# An antibody Fv against ribosomal protein L30

The target was bacterial 50S ribosomal protein L30.

Target sequence: MLRIKLVKSPIGQNPKNRATTQALGLRKISQVIEKEDTPSVRGMVHAIHHMLQVWDGETLIHDGTKVRKKATRKGRKPSEKRGADK

Starting Fv, numbered sequentially along each chain: VH: QVQLLESGAVLARPGTSVKISCKASGFNFTDSYFHWVKQRPGQGLEWIGGNDPRKGKIMYDPKFQGRVTITADTSTSTVFMELSSLRSEDTAVYYCARYIFWLLYYWGQGTLVTVSS VL: DIQMTQSPSSLSASVGDRVTITCKASQDIGLSLSWYQQKPEKAPKSLIYYADLLLDGVPSRFSGSGSGTDYTLTISSLQPEDFATYYCLQDFTPPLTFGGGTKVEIK

Structure prediction before any mutation:
């Protein structure tokens, strides 16, 4: 079981990230859920990783509070898919 | 304190088999995914196989499929890799690693297997 | 299977230099790339996961970047302890594949 903690408010996130947060079962800052390491959980954690801390037992694996805030990616619009527009 | 402790070095003859152990401690073994990595002397890292949570089964690199078997014993928290029909190019260090979310996070110290006539 | 082409295979640099190592995947791997450091006779050590996320305890001089097929590890100011071989790994789909490695030598 992985422990997943919400560390950034879903308020102010785009609709896709808010929906992913809800799908993962997270609603409030500091809420912790336990999830099995499945493909669907990985995809959801990936999409909103900047909002999460992920723990394996007592070991912090991912800390979203350390993700640097980024401006728009060079050469990409915010809505553009990476490398797979076909 | 997570630890992956591998079995000791092995000297083997061509055509025989070797079985390497990797004993896990400091975490829940049954919720864990383990992979094996080969490194020939002076060469790079090469993935052999492991239990991939995305596939729900043990996956092998085709280069090793048919000669490698990965097994586990939950009662001893130990993962095994058995390599059969040994040949000189199997001389390498073999690492076990715990696959967690996007990376091989914890690594064993490695087991040297030497295959010589 | 996904091929990972890592370059350069080796380089020499002075302390304080900026070092850049690249990995190119044969197809889009969706940021599913990690970076490892290996010192002689030691197990690899994880540095970066998911293309650009630094593991706890890894010095901030290490950074990752990239997307799609092209990924980069950067050491902003090389230190003596950074003498090592560096590997990328894609985990987008099995079989997992490493790059060929980059040996970084300090002048």
């Amino acid at each position: 079981m992985l422990r997943i903690k919400l560390v950034k408010s879903p308020i102010g996130q785009n609709p896709k990230n808010r929906a992913t947060t809800q799908a993962l079962g997270l609603r409030k800052i500091s809420q912790v859920i336990e999830k099995e390491d499945t493909p669907s959980v990985r995809g959801m954690v990936h999409a909103i990783h900047h909002m999460l801390q992920v723990w394996d037992g007592e070991t912090l694996i991912h800390d979203g509070t350390k993700v640097r805030k980024k401006a728009t990616r060079k050469g990409r619009k915010p809505s553009e898919k990476r490398g797979a527009d076909k | 304190q997570v630890q992956l402790l591998e079995s000791g070095a092995v000297l083997a003859r061509p055509g025989t088999s070797v079985k390497i152990s990797c004993k896990a401690s400091g975490f829940n073994f049954t919720d864990s995914y383990f992979h094996w990595v080969k490194q020939r002397p002076g060469q790079g890292l090469e993935w052999i196989g492991g239990n991939d949570p995305r596939k729900g089964k043990i996956m092998y690199d085709p280069k090793f499929q048919g000669r490698v078997t990965i097994t586990a014993d939950t009662s001893t928290s130990t993962v095994f890799m058995e390599l059969s029909s040994l040949r000189s190019e199997d001389t390498a260090v073999y690492y076990c690693a715990r696959y967690i979310f996007w990376l091989l996070y914890y690594w064993g110290q490695g087991t040297l297997v030497t295959v010589s006539s | 299977d996904i091929q990972m082409t890592q370059s350069p295979s080796s380089l020499s640099a002075s302390v304080g230099d900026r070092v850049t190592i690249t990995c190119k995947a044969s197809q889009d791997i969706g940021l599913s790339l990690s970076w490892y450091q290996q010192k002689p006779e030691k197990a690899p050590k994880s540095l970066i996961y998911y293309a650009d996320l630094l593991l706890d305890g890894v010095p901030s001089r290490f950074s990752g970047s990239g997307s799609g097929t092209d990924y980069t590890l950067t050491i902003s100011s090389l230190q003596p302890e950074d003498f090592a071989t560096y590997y990328c790994l894609q985990d987008f789909t099995p079989p997992l594949t490493f790059g060929g490695g980059t040996k970084v030598e300090i002048k």

Every binding outcome here was computed from predicted structures, and neither outcomes nor structures were measured.

## CDR-L2 and its neighbours

The first variant combined heavy-chain p.Phe101Lys with light-chain p.Tyr49Ile, p.Leu53Tyr and p.Leu55Tyr. Its predicted grip on the target was looser than before. Neither it nor the starting design could be placed reliably, so contacts offered no explanation. The start remained the incumbent, the best design so far.

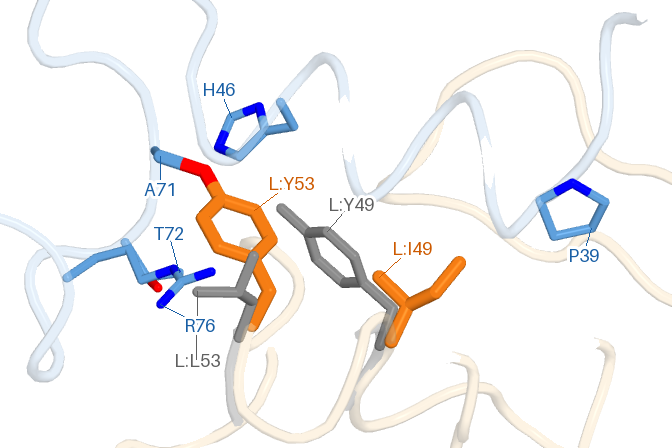
Light-chain p.Leu53Tyr and p.Tyr49Ile near target Pro39, His46 and Arg76, with the old binder overlaid on the new pose, old side chains gray, new ones orange and target residues blue. Dashes in these pictures mark polar contacts in a single prediction; a bond that most other predictions lack is treated as absent in the text.

Light-chain p.Tyr50Asn and p.Asp56Val, both in CDR-L2, were together predicted to benefit binding. A credible pose emerged. Asn50 hydrogen-bonded to the backbone of target Arg42, while Val56 lay along target Leu60, Ile61 and His62, pairing backbones with Ile61. Valine plausibly suited this partly hydrophobic strand better than a charged aspartate. Both replacements were kept.

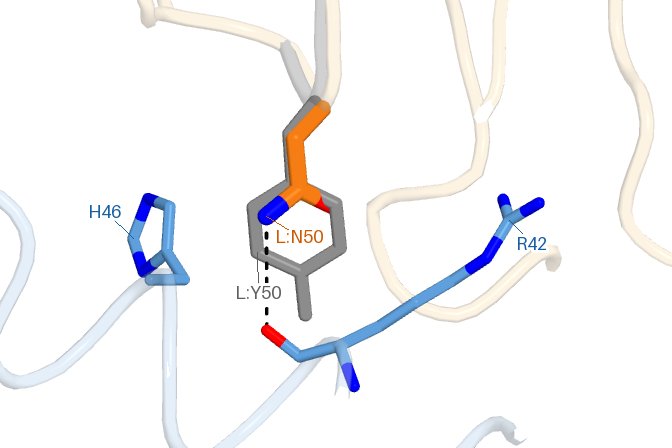
Light-chain p.Tyr50Asn near target Arg42 and His46, with the old binder overlaid on the new pose.

Introducing heavy-chain p.Asn28Asp, p.Pro53Arg and p.Ile100Val with light-chain p.Ser32Asp raised predicted binding. In CDR-L1, Asp32 turned serine's hydrogen bond with target Arg42 into a salt bridge. The pose shifted, and heavy-chain Arg54 traded an unfavourable approach to target Arg42 for a salt bridge with target Asp37. Heavy-chain Val100 still touched target Asp56 but no longer Ile61, and heavy-chain positions 28 and 53 made no lasting contact. Better charge pairing probably helped, though no replacement was isolated. This variant became the incumbent.

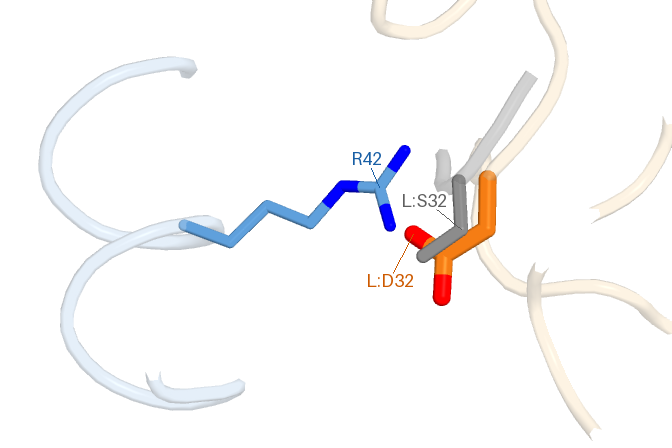
Light-chain p.Ser32Asp beside target Arg42.

## CDR-H3 and the light-chain loops

With heavy-chain p.Tyr106Asp and light-chain p.Tyr49Ile, affinity was estimated to be lower than the incumbent's. Tyr106, in CDR-H3, had hydrogen-bonded to target Asp56; aspartate instead brought two negative charges together, a likely penalty. Framework Ile49 lost tyrosine's contact with target His62. Neither replacement was kept.

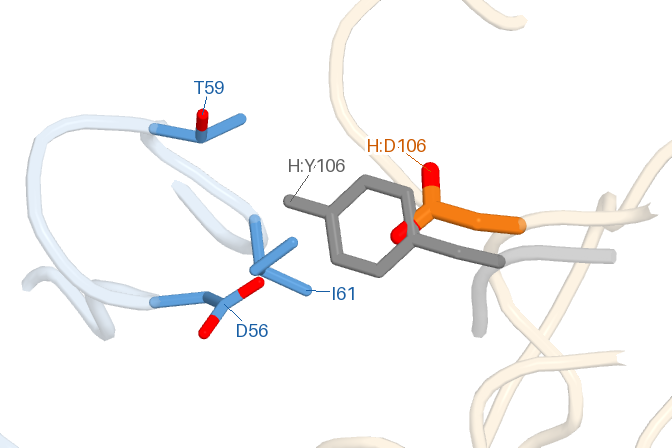
Heavy-chain p.Tyr106Asp near target Asp56, Thr59 and Ile61.

In the variant carrying heavy-chain p.Arg98Tyr and light-chain p.Leu31Trp, the modelled bond with the target was far weaker than in the incumbent. No reliable pose survived. Arg98 had formed a salt bridge with target Asp56, which neutral tyrosine could not reproduce, whereas Leu31 had only grazed target Arg42 and His46. Either the lost charge or the added bulk could have been responsible.

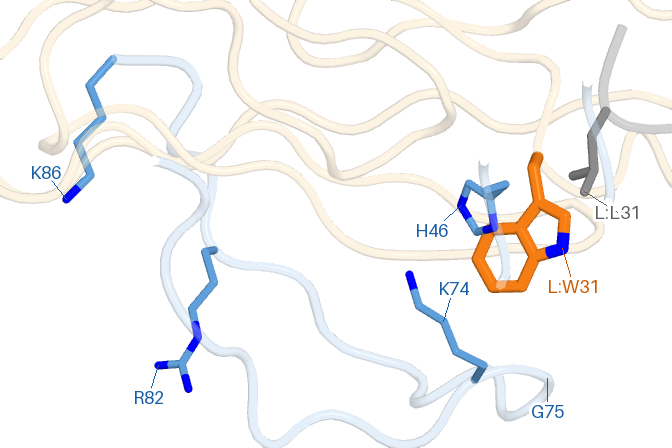
Light-chain p.Leu31Trp near target His46, Lys74, Arg82 and Lys86.

Heavy-chain p.Trp102Phe with light-chain p.Asp32Ser, p.Asn50Tyr and p.Val56Asp was expected to weaken binding greatly. Trp102 had spanned target Leu2, Asp37, Val41, Arg42 and Val45; the smaller phenylalanine reached only Arg42. The light-chain reversions removed a salt bridge and a hydrogen bond to target Arg42, along with the backbone pairing to target Ile61. A new salt bridge from light-chain Asp56 to target Lys66 apparently could not compensate.

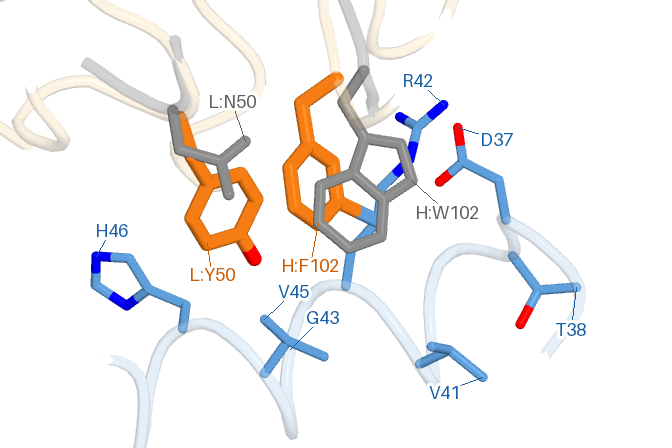
Heavy-chain p.Trp102Phe and light-chain p.Asn50Tyr near target Asp37, Val41, Arg42, Val45 and His46.

Heavy-chain p.Asp31Ile with light-chain p.Asn50Thr gave a looser predicted grip than the incumbent's. Isoleucine in CDR-H1 could not make aspartate's hydrogen bond to the backbone of target Met1. Thr50 still rested against target Arg42 and His46 but lost the hydrogen bond to Arg42, perhaps for lack of reach. Heavy-chain Arg54 also parted from target Asp37.

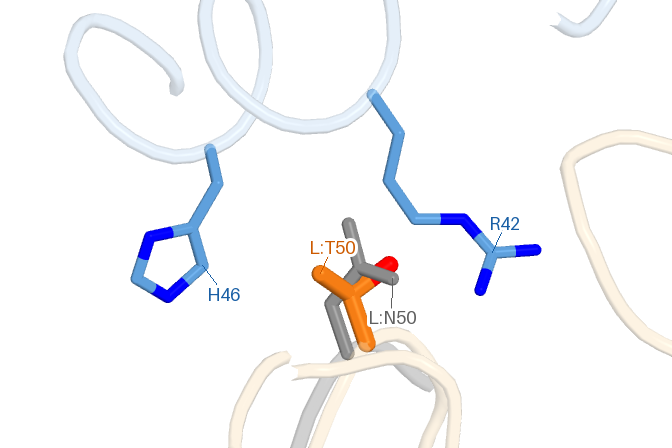
Light-chain p.Asn50Thr beside target Arg42 and His46.

For predicted binding, heavy-chain p.Tyr105Phe with light-chain p.Asp32Leu was detrimental. Phe105 preserved the ring's contact with target Ile61. Leu32 still touched target Arg42 but could not pair with its charge, making it the likelier cause. Heavy-chain Arg54 meanwhile switched from target Asp37 to Glu36.

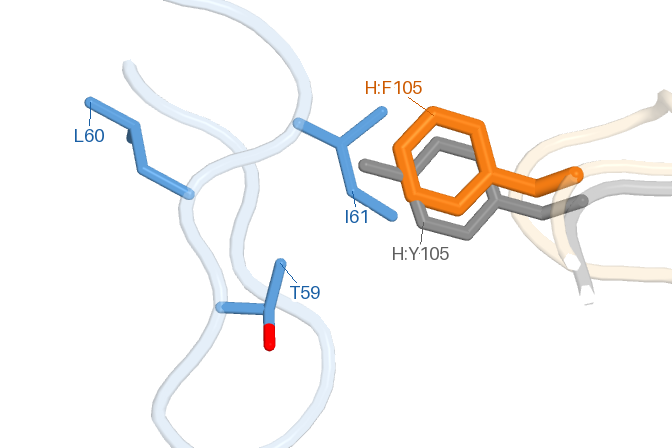
Heavy-chain p.Tyr105Phe near target Thr59, Leu60 and Ile61.

Introducing heavy-chain p.Arg98His with light-chain p.Gly30Ser, p.Leu31Ile and p.Tyr49Lys sharply lowered predicted binding. The pose again became unreliable. Shorter, mostly neutral histidine was a poor substitute for arginine opposite target Asp56. Both variants lacking Arg98 had lost their pose, suggesting that its salt bridge mattered, although both also altered light-chain Leu31.

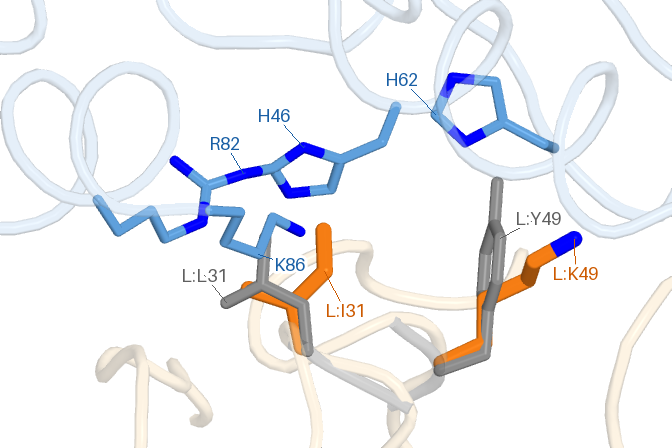
Light-chain p.Tyr49Lys and p.Leu31Ile near target His46, His62, Arg82 and Lys86, with the variant overlaid on the earlier pose.

The estimated affinity with heavy-chain p.Tyr106Phe and light-chain p.Leu53Thr fell below the incumbent's. Without a hydroxyl, Phe106 lost the hydrogen bond to target Asp56 and leaned on target Thr59. Leu53 had covered target His46 and His49, while the smaller threonine reached only His49. Either loss could have contributed.

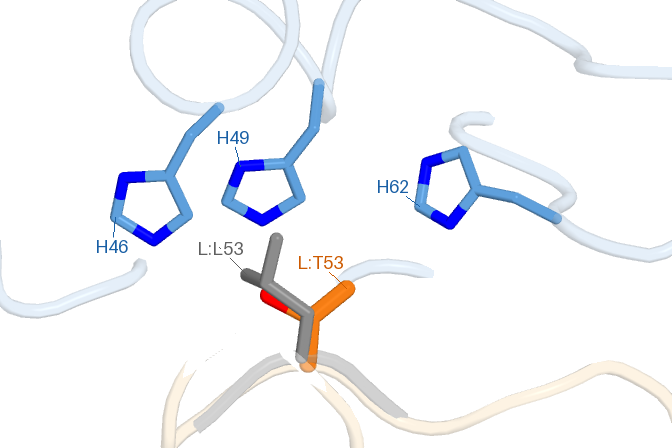
Light-chain p.Leu53Thr near target His46, His49 and His62, with the old binder overlaid on the new pose.

## CDR-L1 and the rim

With light-chain p.Gly30Tyr alone, the modelled bond was weaker than in the incumbent. Glycine had made no stable contact, and tyrosine reached target Lys77. However, heavy-chain Arg54 lost its salt bridge to target Asp37, which hydrogen-bonded to heavy-chain Trp102 instead. That distant exchange may have outweighed the added contact, though the contacts did not show why it occurred.

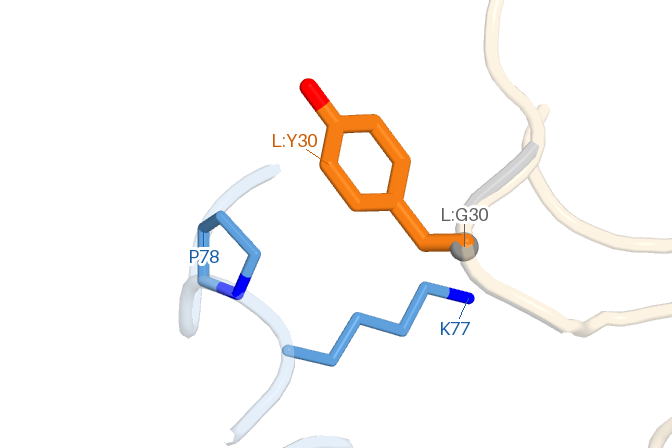
Light-chain p.Gly30Tyr near target Lys77 and Pro78, with the old binder overlaid on the new pose.

Heavy-chain p.Arg54Ser with light-chain p.Gly30Ala, p.Leu31Gly and p.Asp52Tyr was expected to weaken binding substantially. Ser54, in CDR-H2, gave up the salt bridge to target Asp37, and Tyr52 replaced a hydrogen bond to target His46 with glancing contact. The two CDR-L1 positions barely engaged the target. As the pose moved, heavy-chain Trp102 slipped off target Asp37 and Val41, so the damage seemed to extend beyond the replaced residues.

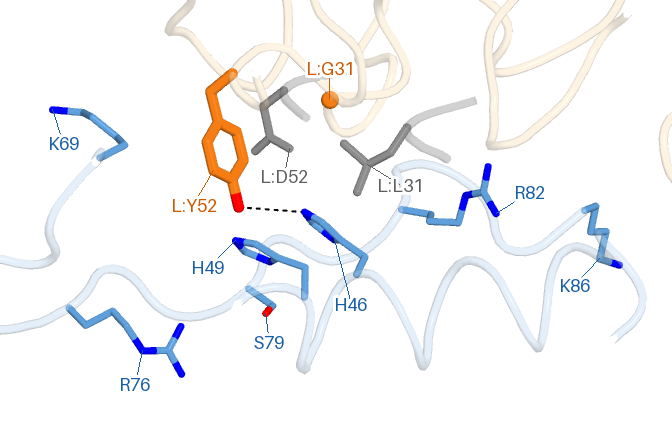
Light-chain p.Asp52Tyr and p.Leu31Gly near target His46, His49, Arg82 and Lys86.

Heavy-chain p.Asp31Gln and p.Tyr99Lys with light-chain p.Leu31Ser and p.Val56Pro loosened the predicted grip. Gln31 lost the hydrogen bond to target Met1, while Lys99 and Ser31 replaced residues of marginal contact. Pro56 stayed against target Leu60 through His62 but lost the backbone bond to Ile61, consistent with proline having no amide hydrogen to donate.

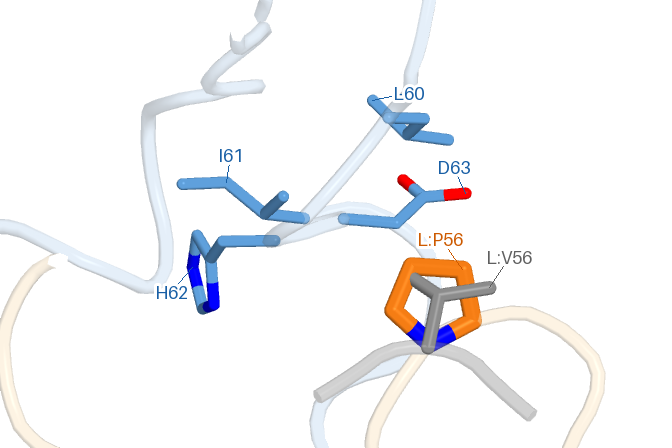
Light-chain p.Val56Pro along target Leu60, Ile61, His62 and Asp63.

## CDR-H3 and the adjoining light-chain framework

As far as predicted binding went, heavy-chain p.Phe101Ile with light-chain p.Asp32Ser, p.Asn50Tyr and p.Val56Asp was strongly detrimental. No trustworthy pose remained. Phe101 had filled a largely hydrophobic patch of target Leu2, Val45, Val54, Ile61 and His62. Isoleucine may have been too small, but the same three reversions had accompanied a large loss before.

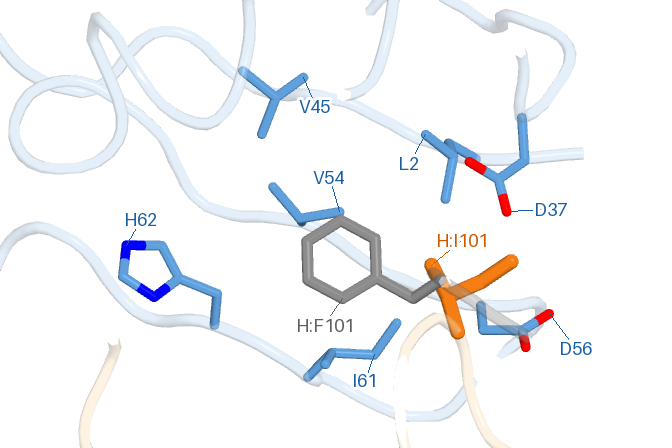
Heavy-chain p.Phe101Ile near target Leu2, Val45, Val54, Ile61 and His62.

Introducing heavy-chain p.Tyr105Arg with light-chain p.Leu31Ser lowered predicted binding. Tyrosine's ring had lain against target Ile61, which arginine only brushed, probably because a flexible, charged side chain suited that hydrophobic surface less well. Ser31 remained peripheral, and heavy-chain Arg54 again lost target Asp37.

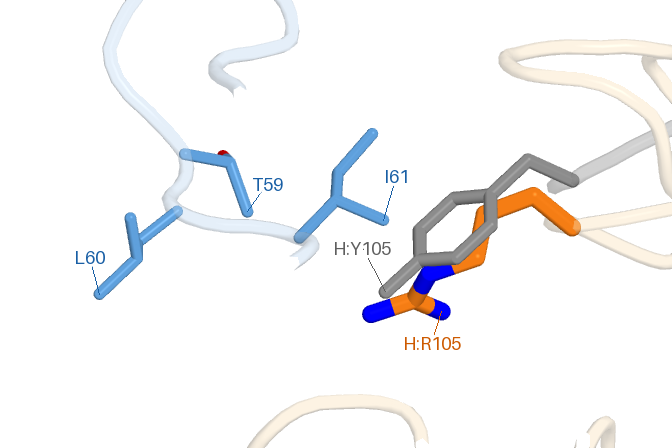
Heavy-chain p.Tyr105Arg near target Thr59, Leu60 and Ile61.

With light-chain p.Tyr49Ser alone, affinity was estimated to be far higher than the incumbent's. Tyrosine had rested against and hydrogen-bonded to target His62, whereas serine made no lasting contact. The gains came as the pose shifted. Heavy-chain Phe101 left target Val45 but formed a backbone hydrogen bond to target Asp37, heavy-chain Trp102 bonded to the backbone of target Thr38, and heavy-chain Tyr106 settled against target Asp56.

Removing the ring plausibly gave CDR-H3 room to seat better. Isoleucine and lysine at this position had appeared only in variants predicted to bind worse, but both are larger than serine and came with other replacements. The serine variant became the incumbent.

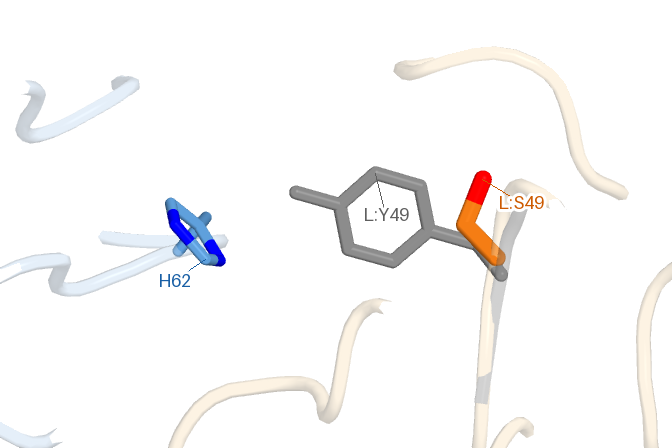
Light-chain p.Tyr49Ser near target His62.

In the variant with heavy-chain p.Phe101Val and p.Tyr106Lys, the modelled bond was far weaker than in the new incumbent. Val101 kept target Val54 and Ile61 but lost His62 and the backbone bond to Asp37. Lys106 did not engage target Asp56 as tyrosine had, despite its complementary charge. Heavy-chain Trp102 lost backbone-mediated bonds to target Asp37, Thr38 and Arg42, and a new salt bridge from heavy-chain Arg53 to target Asp37 apparently could not make up the difference.

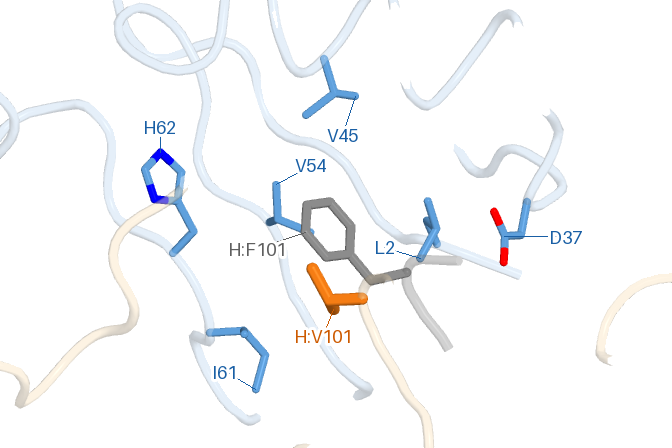
Heavy-chain p.Phe101Val near target Asp37, Val54, Ile61 and His62.

## The interface as a whole

The best design carried heavy-chain p.Asn28Asp, p.Pro53Arg and p.Ile100Val with light-chain p.Ser32Asp, p.Tyr49Ser, p.Tyr50Asn and p.Asp56Val. It had a confidently modelled interface and was predicted to bind far better than the start.

Final sequence: VH: QVQLLESGAVLARPGTSVKISCKASGFDFTDSYFHWVKQRPGQGLEWIGGNDRRKGKIMYDPKFQGRVTITADTSTSTVFMELSSLRSEDTAVYYCARYVFWLLYYWGQGTLVTVSS VL: DIQMTQSPSSLSASVGDRVTITCKASQDIGLDLSWYQQKPEKAPKSLISNADLLLVGVPSRFSGSGSGTDYTLTISSLQPEDFATYYCLQDFTPPLTFGGGTKVEIK

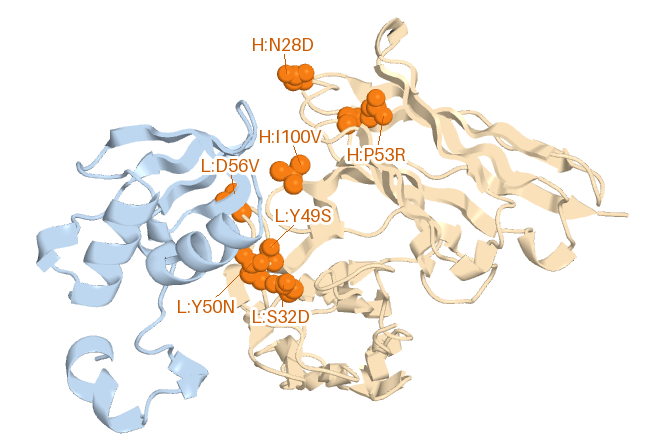
The whole final complex, with the target pale blue, the binder pale orange and side chains differing from the start as orange spheres.

The predictions favoured large aromatics in CDR-H3: heavy-chain Phe101 against target Val54, Ile61 and His62, Trp102 across target Leu2 and Asp37 to Val45, and Tyr105 on target Ile61. Around these they favoured matched polar partners. Heavy-chain Arg98 and Tyr106 met target Asp56, heavy-chain Arg54 met target Asp37, and heavy-chain Asp31 met the backbone of target Met1. Light-chain Asp32, Asn50 and Asp91 surrounded target Arg42.

Elsewhere on the light chain, the predictions favoured Asp52 and Leu53 by target His46 and His49, a valine at 56 able to pair backbones with target Ile61, and a small serine at 49. They disfavoured shrinking the CDR-H3 aromatics, placing an acid beside target Asp56, removing the salt bridges, and adding bulk at light-chain 30. Only the preferences at light-chain 30 and 49 rested on single replacements; the rest were inferred from combined changes and modelled contacts.